User: What surface does this nanobody cover on its target, a toxin from an Oceanospirillales bacterium?

Target: MPSFKPIRIADPATRDLQAIAEYTASEWGVKQKESYLNLIKQSFKSLSRSGNIGKKRDEIASELYSYSVKKHVVFFRETKKEFLIIRVLHTRMDMEKQF

Starting nanobody: QVQLVESGGGLVQAGDSLRLSCAASGRTSSLLLRAWFRQAPGKEREFVAAIDWLTDTTYYADSVRGRFTISKDNAKNTVNLRMNSLKSEDTAIYYCAASSTLFLNNTRSEEEYDYWGQGTQVTVSS

The two are predicted to dock like this:
């Protein structure tokens, strides 16, 4: 079987995910948090395995891509060695100010 | 720089309970998979339990399922292992481990874990 690149989570993205987890648990409970965070994590897996299904975001930064998952947008880059999740931001945010 | 420090080991009787703790310090924000392994005398280190820090999903070796419970204390940045109904075959050095790589092929494989504690001894006398 082909070996897929490791998926790395940048420190800001980890903080984004922790905030999403806390907010979702607070508003909707632990089961909804688990469900929603697993949905986001599965999108990372799909992106790393499917290749090139994200939107190119050169207006924000070179080689940056985004992919929408429900209320959030996943920002990522892929290098030769890894698939890197850069940020996970709410759809209503001003994306350029977050970088 | 990450440090993992285990505590809570000791000598207990078969059937007793014991709680191990592993505090993480340093740059730990990317350590989203935390686990316990153990090594009995003369044996290879083996997987015991793991927890996904983000989703709270837990994983257990068959030999401990139903007896051991892994949990997290996010405020203290600590992963815990509650061990109930201890048996003599649970005697081992217990190691805390953490991974900076998410969604690896085998959560139970020790080579998936980047950081390790020094271990704490658990001895179960019959």
């Amino acid at each position: 079987m082909p070996s897929f690149k490791p998926i790395r989570i940048a420190d800001p993205a980890t903080r984004d995910l922790q905030a999403i987890a806390e907010y979702t648990a607070s508003e909707w409970g632990v089961k909804q948090k688990e469900s929603y965070l697993n949905l986001i994590k599965q999108s990372f897996k799909s992106l790393s395995r499917s290749g090139n299904i994200g939107k190119k975001r050169d207006e924000i930064a070179s080689e940056l891509y985004s992919y929408s998952v429900k209320k959030h947008v996943v920002f990522f880059r892929e290098t030769k060695k890894e698939f890197l999740i850069i940020r996970v931001l709410h759809t209503r945010m001003d994306m350029e100010k977050q970088f | 720089q990450v440090q993992l420090v285990e505590s809570g080991g000791g000598l207990v009787q078969a059937g007793d309970s014991l709680r191990l703790s592993c505090a993480a310090s340093g740059r730990t924000s990317s350590l989203l998979l935390r686990a316990w392994f153990r090594q009995a005398p003369g044996k290879e280190r083996e997987f015991v339990a793991a927890i996904d820090w983000l989703t709270d999903t837990t994983y257990y070796a068959d030999s401990v399922r139903g007896r051991f419970t892994i949990s997290k204390d996010n405020a203290k940045n600590t992963v815990n292992l509650r061990m109930n109904s201890l048996k003599s075959e649970d005697t081992a050095i217990y190691y805390c481990a953490a991974s900076s790589t998410l969604f690896l092929n085998n959560t139970r494989s020790e080579e998936e874990y980047d950081y390790w504690g020094q271990g704490t001894q658990v001895t179960v006398s019959s």

Expert: Mainly two helical stretches, around target T14 and K41, and the strand bearing I9. Numbering is sequential along each chain, without an antibody scheme, and all mutations are in the binder. Every structure and outcome here is computed, with no laboratory measurement behind it.

User: In CDR2, D52 forms a salt bridge with target K41. Assume D52E is introduced. Is binding predicted to drop?

Expert: Yes, it is, and the mutant has no reliable pose. Glutamate keeps the charge, so its extra length probably misplaces the carboxylate.

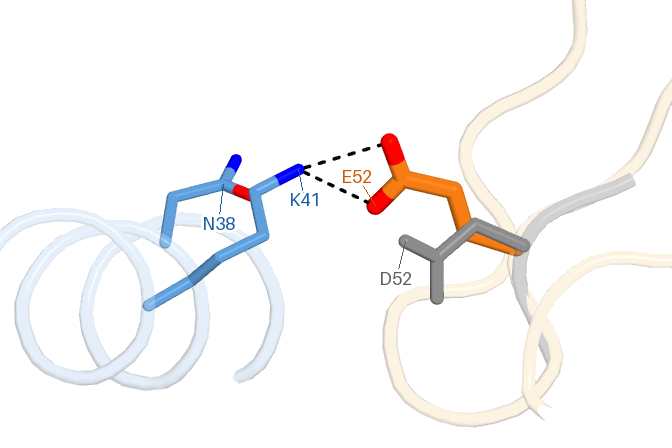
D52E near target N38 and K41, with the old side chain gray, the new one orange and target residues blue. Each close-up shows one of several predicted models, with close polar atoms joined by dashes; only those that persist from model to model count as bonds in the text.

User: T55, also in CDR2, rests against target L37. Does the nanobody bind better with T55L?

Expert: No, worse by prediction, with no dependable placement. Leucine could suit a greasy neighbor, but may be too bulky here.

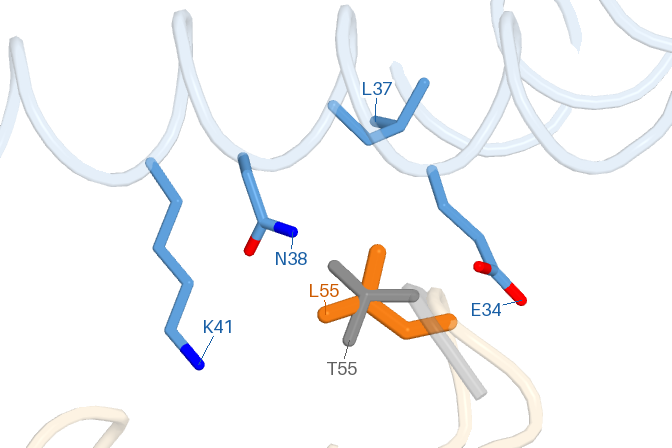
T55L near target E34, L37, N38 and K41.

User: CDR3's F103 lies against target I7, K41 and F44. I want only improvements; does F103I with T55N qualify?

Expert: It doesn't; predicted binding goes down. The pose is uncertain, and neither mutation can be singled out.

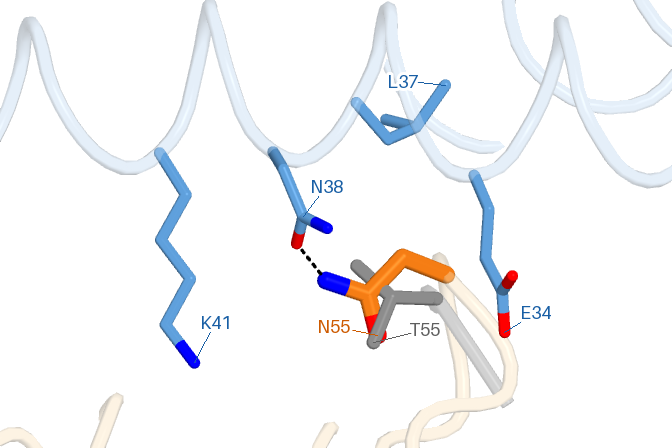
T55N near target E34, L37, N38 and K41.

User: CDR2's L54 touches target L17 and L37. Does L54G, with D52M at the salt bridge, strengthen binding?

Expert: No, modelled binding weakens, without a trustworthy pose. Removing either the charge or the hydrophobic side chain could explain it.

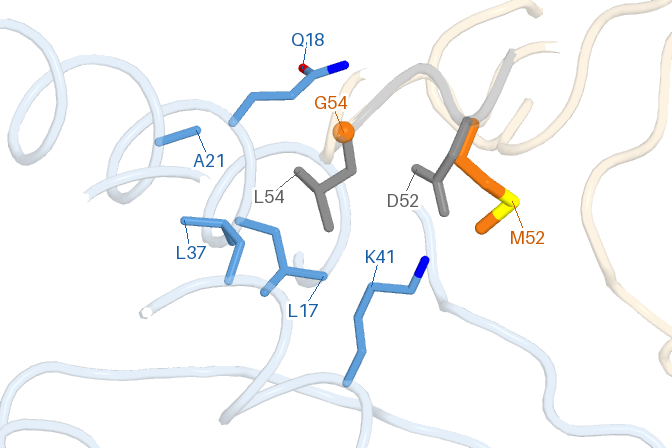
L54G and D52M laid onto the earlier pose, near target L17, L37 and K41.

User: CDR2's T57 grazes target E34 and N38, and CDR3's L102 leans on K41. Does T57S with L102W gain or lose affinity?

Expert: It gains predicted affinity and becomes the parent sequence. S57 hydrogen-bonds to target E34 and N38. W102 spreads across I9, L17, K41 and F44, with a backbone hydrogen bond to K41, while binder S29 loses its hydrogen bond to target D11. The broad indole plausibly fills a hydrophobic patch, though this mutant cannot apportion credit.

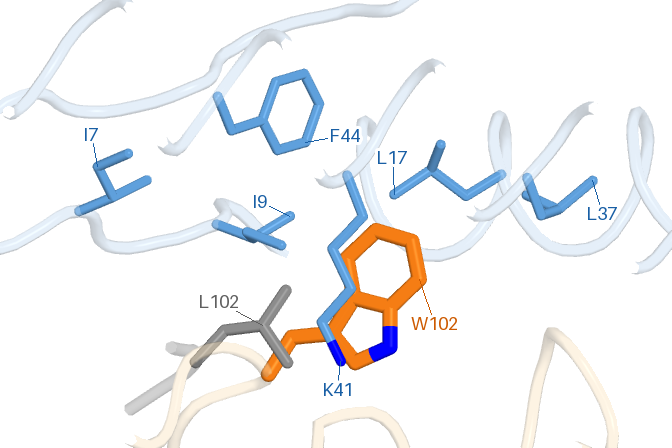
L102W among target I9, L17, K41 and F44.

User: L54 now touches target L17 and Q18. Is binding preserved, improved or reduced after L54I?

Expert: Improved, in the prediction, so I54 is carried forward. It keeps both neighbors and adds target L37, perhaps because its earlier branching fits between the helices.

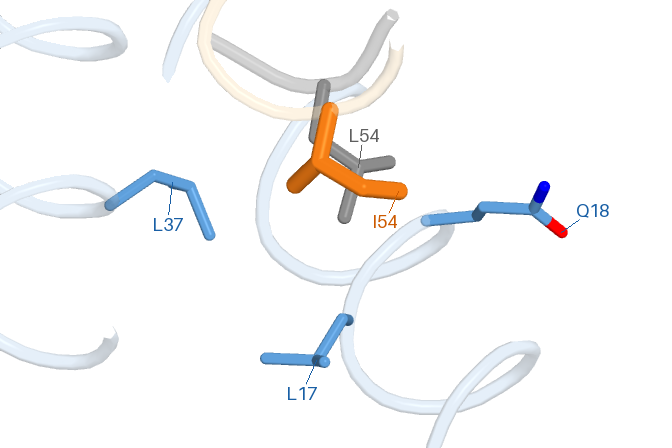
L54I beside target L17, Q18 and L37.

User: S57 hydrogen-bonds to target E34 and N38. Is reverting it with S57T predicted to lower binding?

Expert: No, predicted binding stays level, and the parent keeps serine. Threonine's hydroxyl makes the same bonds, suggesting that W102 supplied the earlier gain.

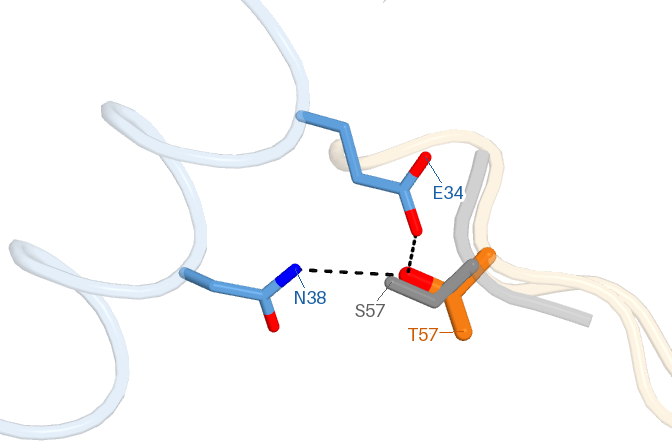
S57T beside target E34 and N38.

User: CDR1's L32 only brushes target T14, while D52 pairs with K41. Is binding better with L32H and D52E?

Expert: No, it is predicted to be far worse, with no settled pose. D52E was unfavorable alone, so this says little about histidine.

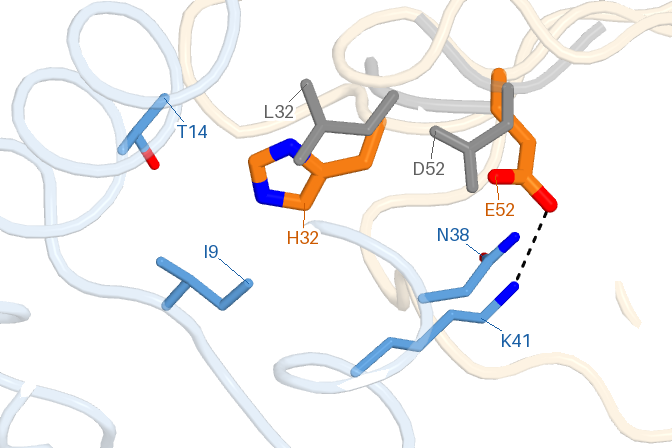
D52E and L32H near target I9, T14, N38 and K41.

User: T55 sits against target L37 and N38, and S57 bonds to E34 and N38. Does T55N with S57Y count as an improvement?

Expert: It doesn't; computed binding falls sharply and the placement is unreliable. Tyrosine may crowd the helix, or asparagine may be a poor substitute for threonine.

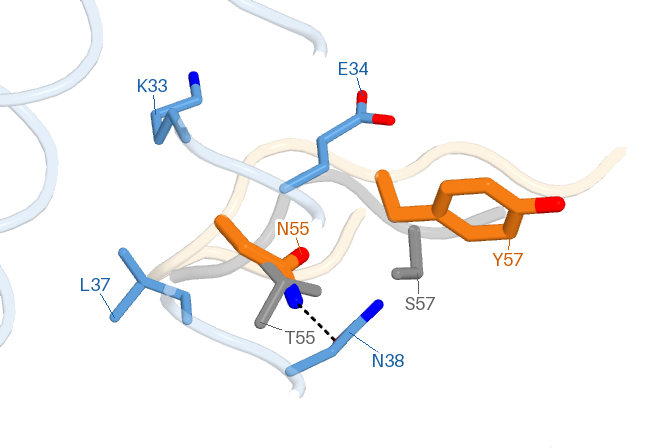
T55N and S57Y near target K33, E34, L37 and N38.

User: Does T55S, at that same contact with target L37 and N38, strengthen binding?

Expert: No, predicted binding gets much weaker. Serine still touches target L37 but loses N38, and binder S57 loses its bond to E34. Since both larger leucine and smaller serine fare poorly, threonine's compact, branched shape seems to seat this loop.

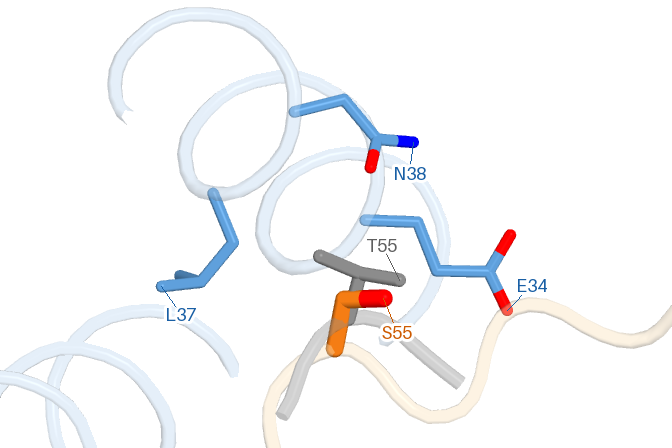
T55S beside target E34, L37 and N38.

User: CDR1's S29 now scarcely reaches target D11 and T14. Does S29I gain or lose affinity?

Expert: It gains predicted affinity and joins the parent sequence. Isoleucine nestles against target D11, T14 and R15. Even polar residues have carbon atoms to pack against, which probably explains the benefit.

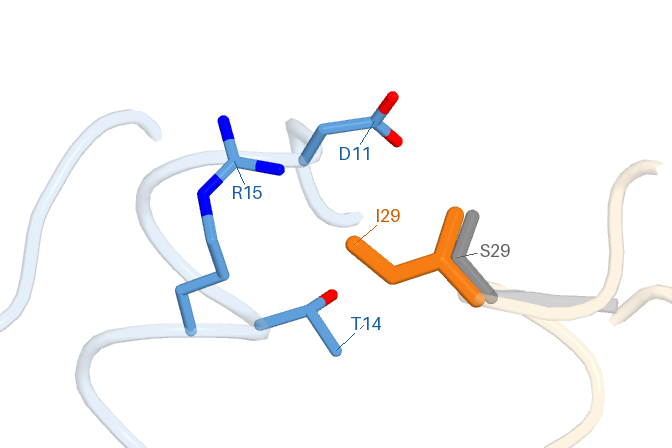
S29I beside target D11, T14 and R15.

User: L32 now rests on target T14, and F103 on I7, K41, F44 and K45. What do L32Y and F103V together do to binding?

Expert: Predicted binding improves, and both are kept. Y32 covers target I9 and T14 and hydrogen-bonds to T14. V103 retains only F44 and K45, and binder I54 loses touch with target Q18. Tyrosine's ring and hydroxyl offer a plausible explanation, but its contribution isn't isolated.

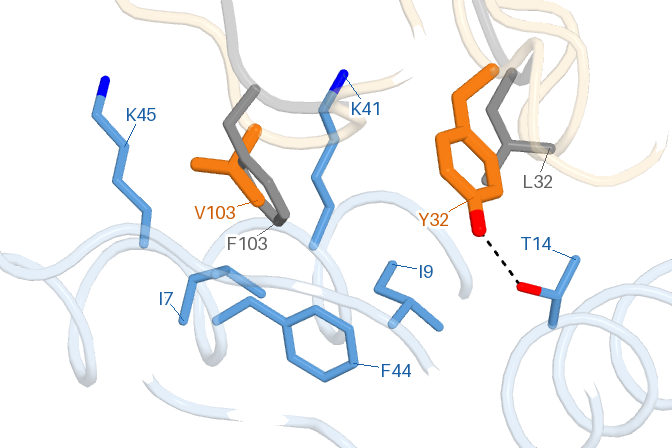
F103V and L32Y among target I9, T14, F44 and K45.

User: I29 contacts target D11 and T14, and CDR2's D56 lies against K33 in a salt bridge. Assume I29V and D56P are introduced. Is binding predicted to drop?

Expert: Yes, a drop is predicted. Both new residues only skim those partners. Valine may be too short, or proline may strain the loop.

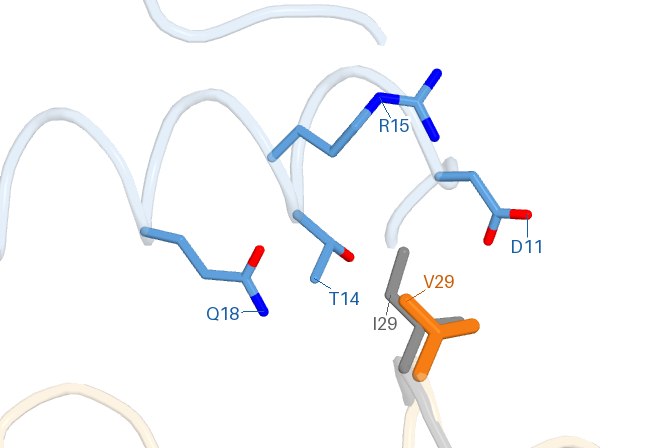
I29V near target D11, T14 and R15.

User: D52 still pairs with target K41, and I54 now rests on L37. Is binding better with D52S and I54V?

Expert: No, far worse by prediction, with no credible pose. The lost charge is a likely cause, although shortening residue 54 may contribute.

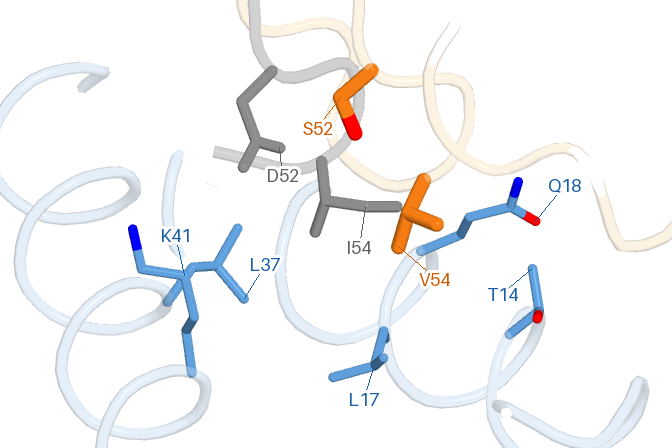
I54V and D52S near target L17, L37 and K41.

User: Does I54L, changing only that contact with target L37, qualify as a gain?

Expert: It doesn't; predicted binding is flat, so isoleucine stays. Leucine trades L37 for target L17 and Q18. Isoleucine's earlier advantage apparently depends on the surrounding sequence.

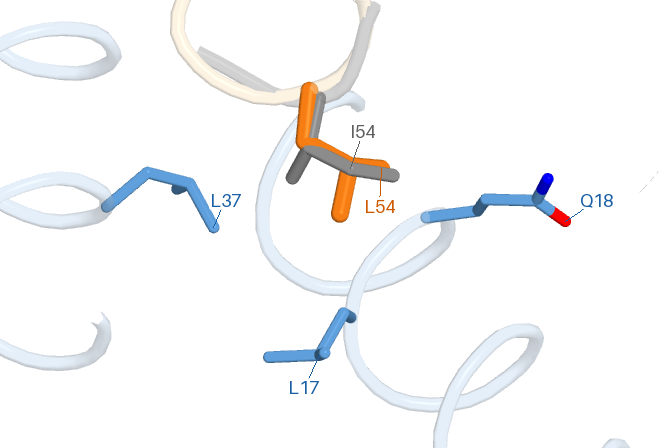
I54L beside target L17, Q18 and L37.

User: Does D56G, at the salt bridge with target K33, strengthen binding?

Expert: No, modelled binding stays about the same, and the parent keeps aspartate. Glycine hardly reaches K33, so this bridge looks dispensable. That points to valine or proline's rigidity, rather than lost charge, in the I29V and D56P mutant.

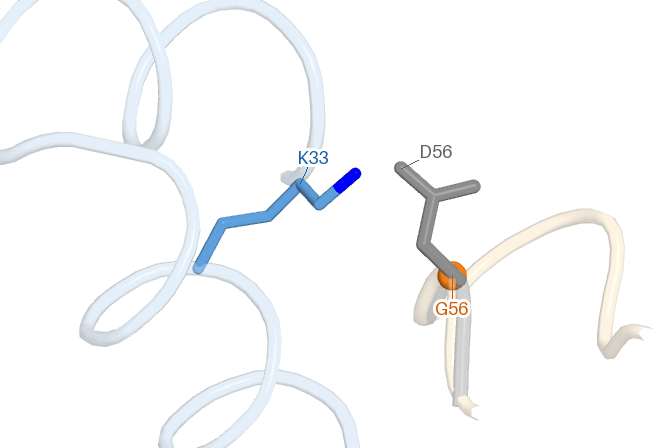
D56G beside target K33.

User: Y32 covers target I9 and T14, bonding to T14, while CDR3's T107 has no consistent target contact. Does Y32L with T107I gain or lose affinity?

Expert: It loses predicted affinity, and neither mutation is kept. Leucine still touches target T14 but gives up I9 and the hydrogen bond, while binder V103 picks up target I7. I107 makes no lasting contact, so losing tyrosine is the likelier cause, though an indirect effect remains possible.

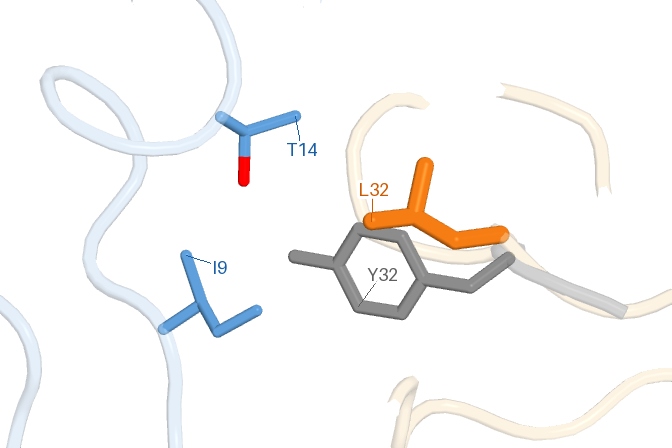
Y32L beside target I9 and T14.

User: Which design comes out best overall?

Expert: The one carrying S29I, L32Y, L54I, T57S, F103V and L102W. Its modelled interface is confident, and its predicted binding is far better than the starting nanobody's.

Final nanobody: QVQLVESGGGLVQAGDSLRLSCAASGRTISLYLRAWFRQAPGKEREFVAAIDWITDSTYYADSVRGRFTISKDNAKNTVNLRMNSLKSEDTAIYYCAASSTWVLNNTRSEEEYDYWGQGTQVTVSS

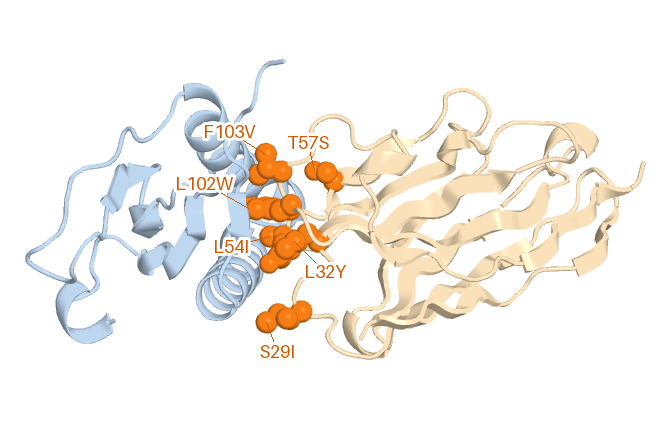
The whole final complex, with the target pale blue, the binder pale orange and side chains that differ from the start as orange spheres.

User: What does this target want from a binder?

Expert: The predictions favor aspartate at binder position 52, facing target K41, and threonine at 55, against L37 and N38. They favor tryptophan at 102 over target I9, L17, K41 and F44, isoleucine at 29 against D11 and T14, and probably tyrosine at 32 across I9 and T14.

Position 54 takes isoleucine or leucine, 57 takes serine or threonine, and 56 can spare its charge. Valine at 103 is accommodated beside target F44 and K45, but is never tested alone. Binder R27's salt bridge to target D11 and N105's hydrogen bond to R49 also appear, with their importance untested.

Above all, the predictions argue against replacing D52 or T55: every mutant that alters either fares worse, even with swaps as conservative as D52E and T55S.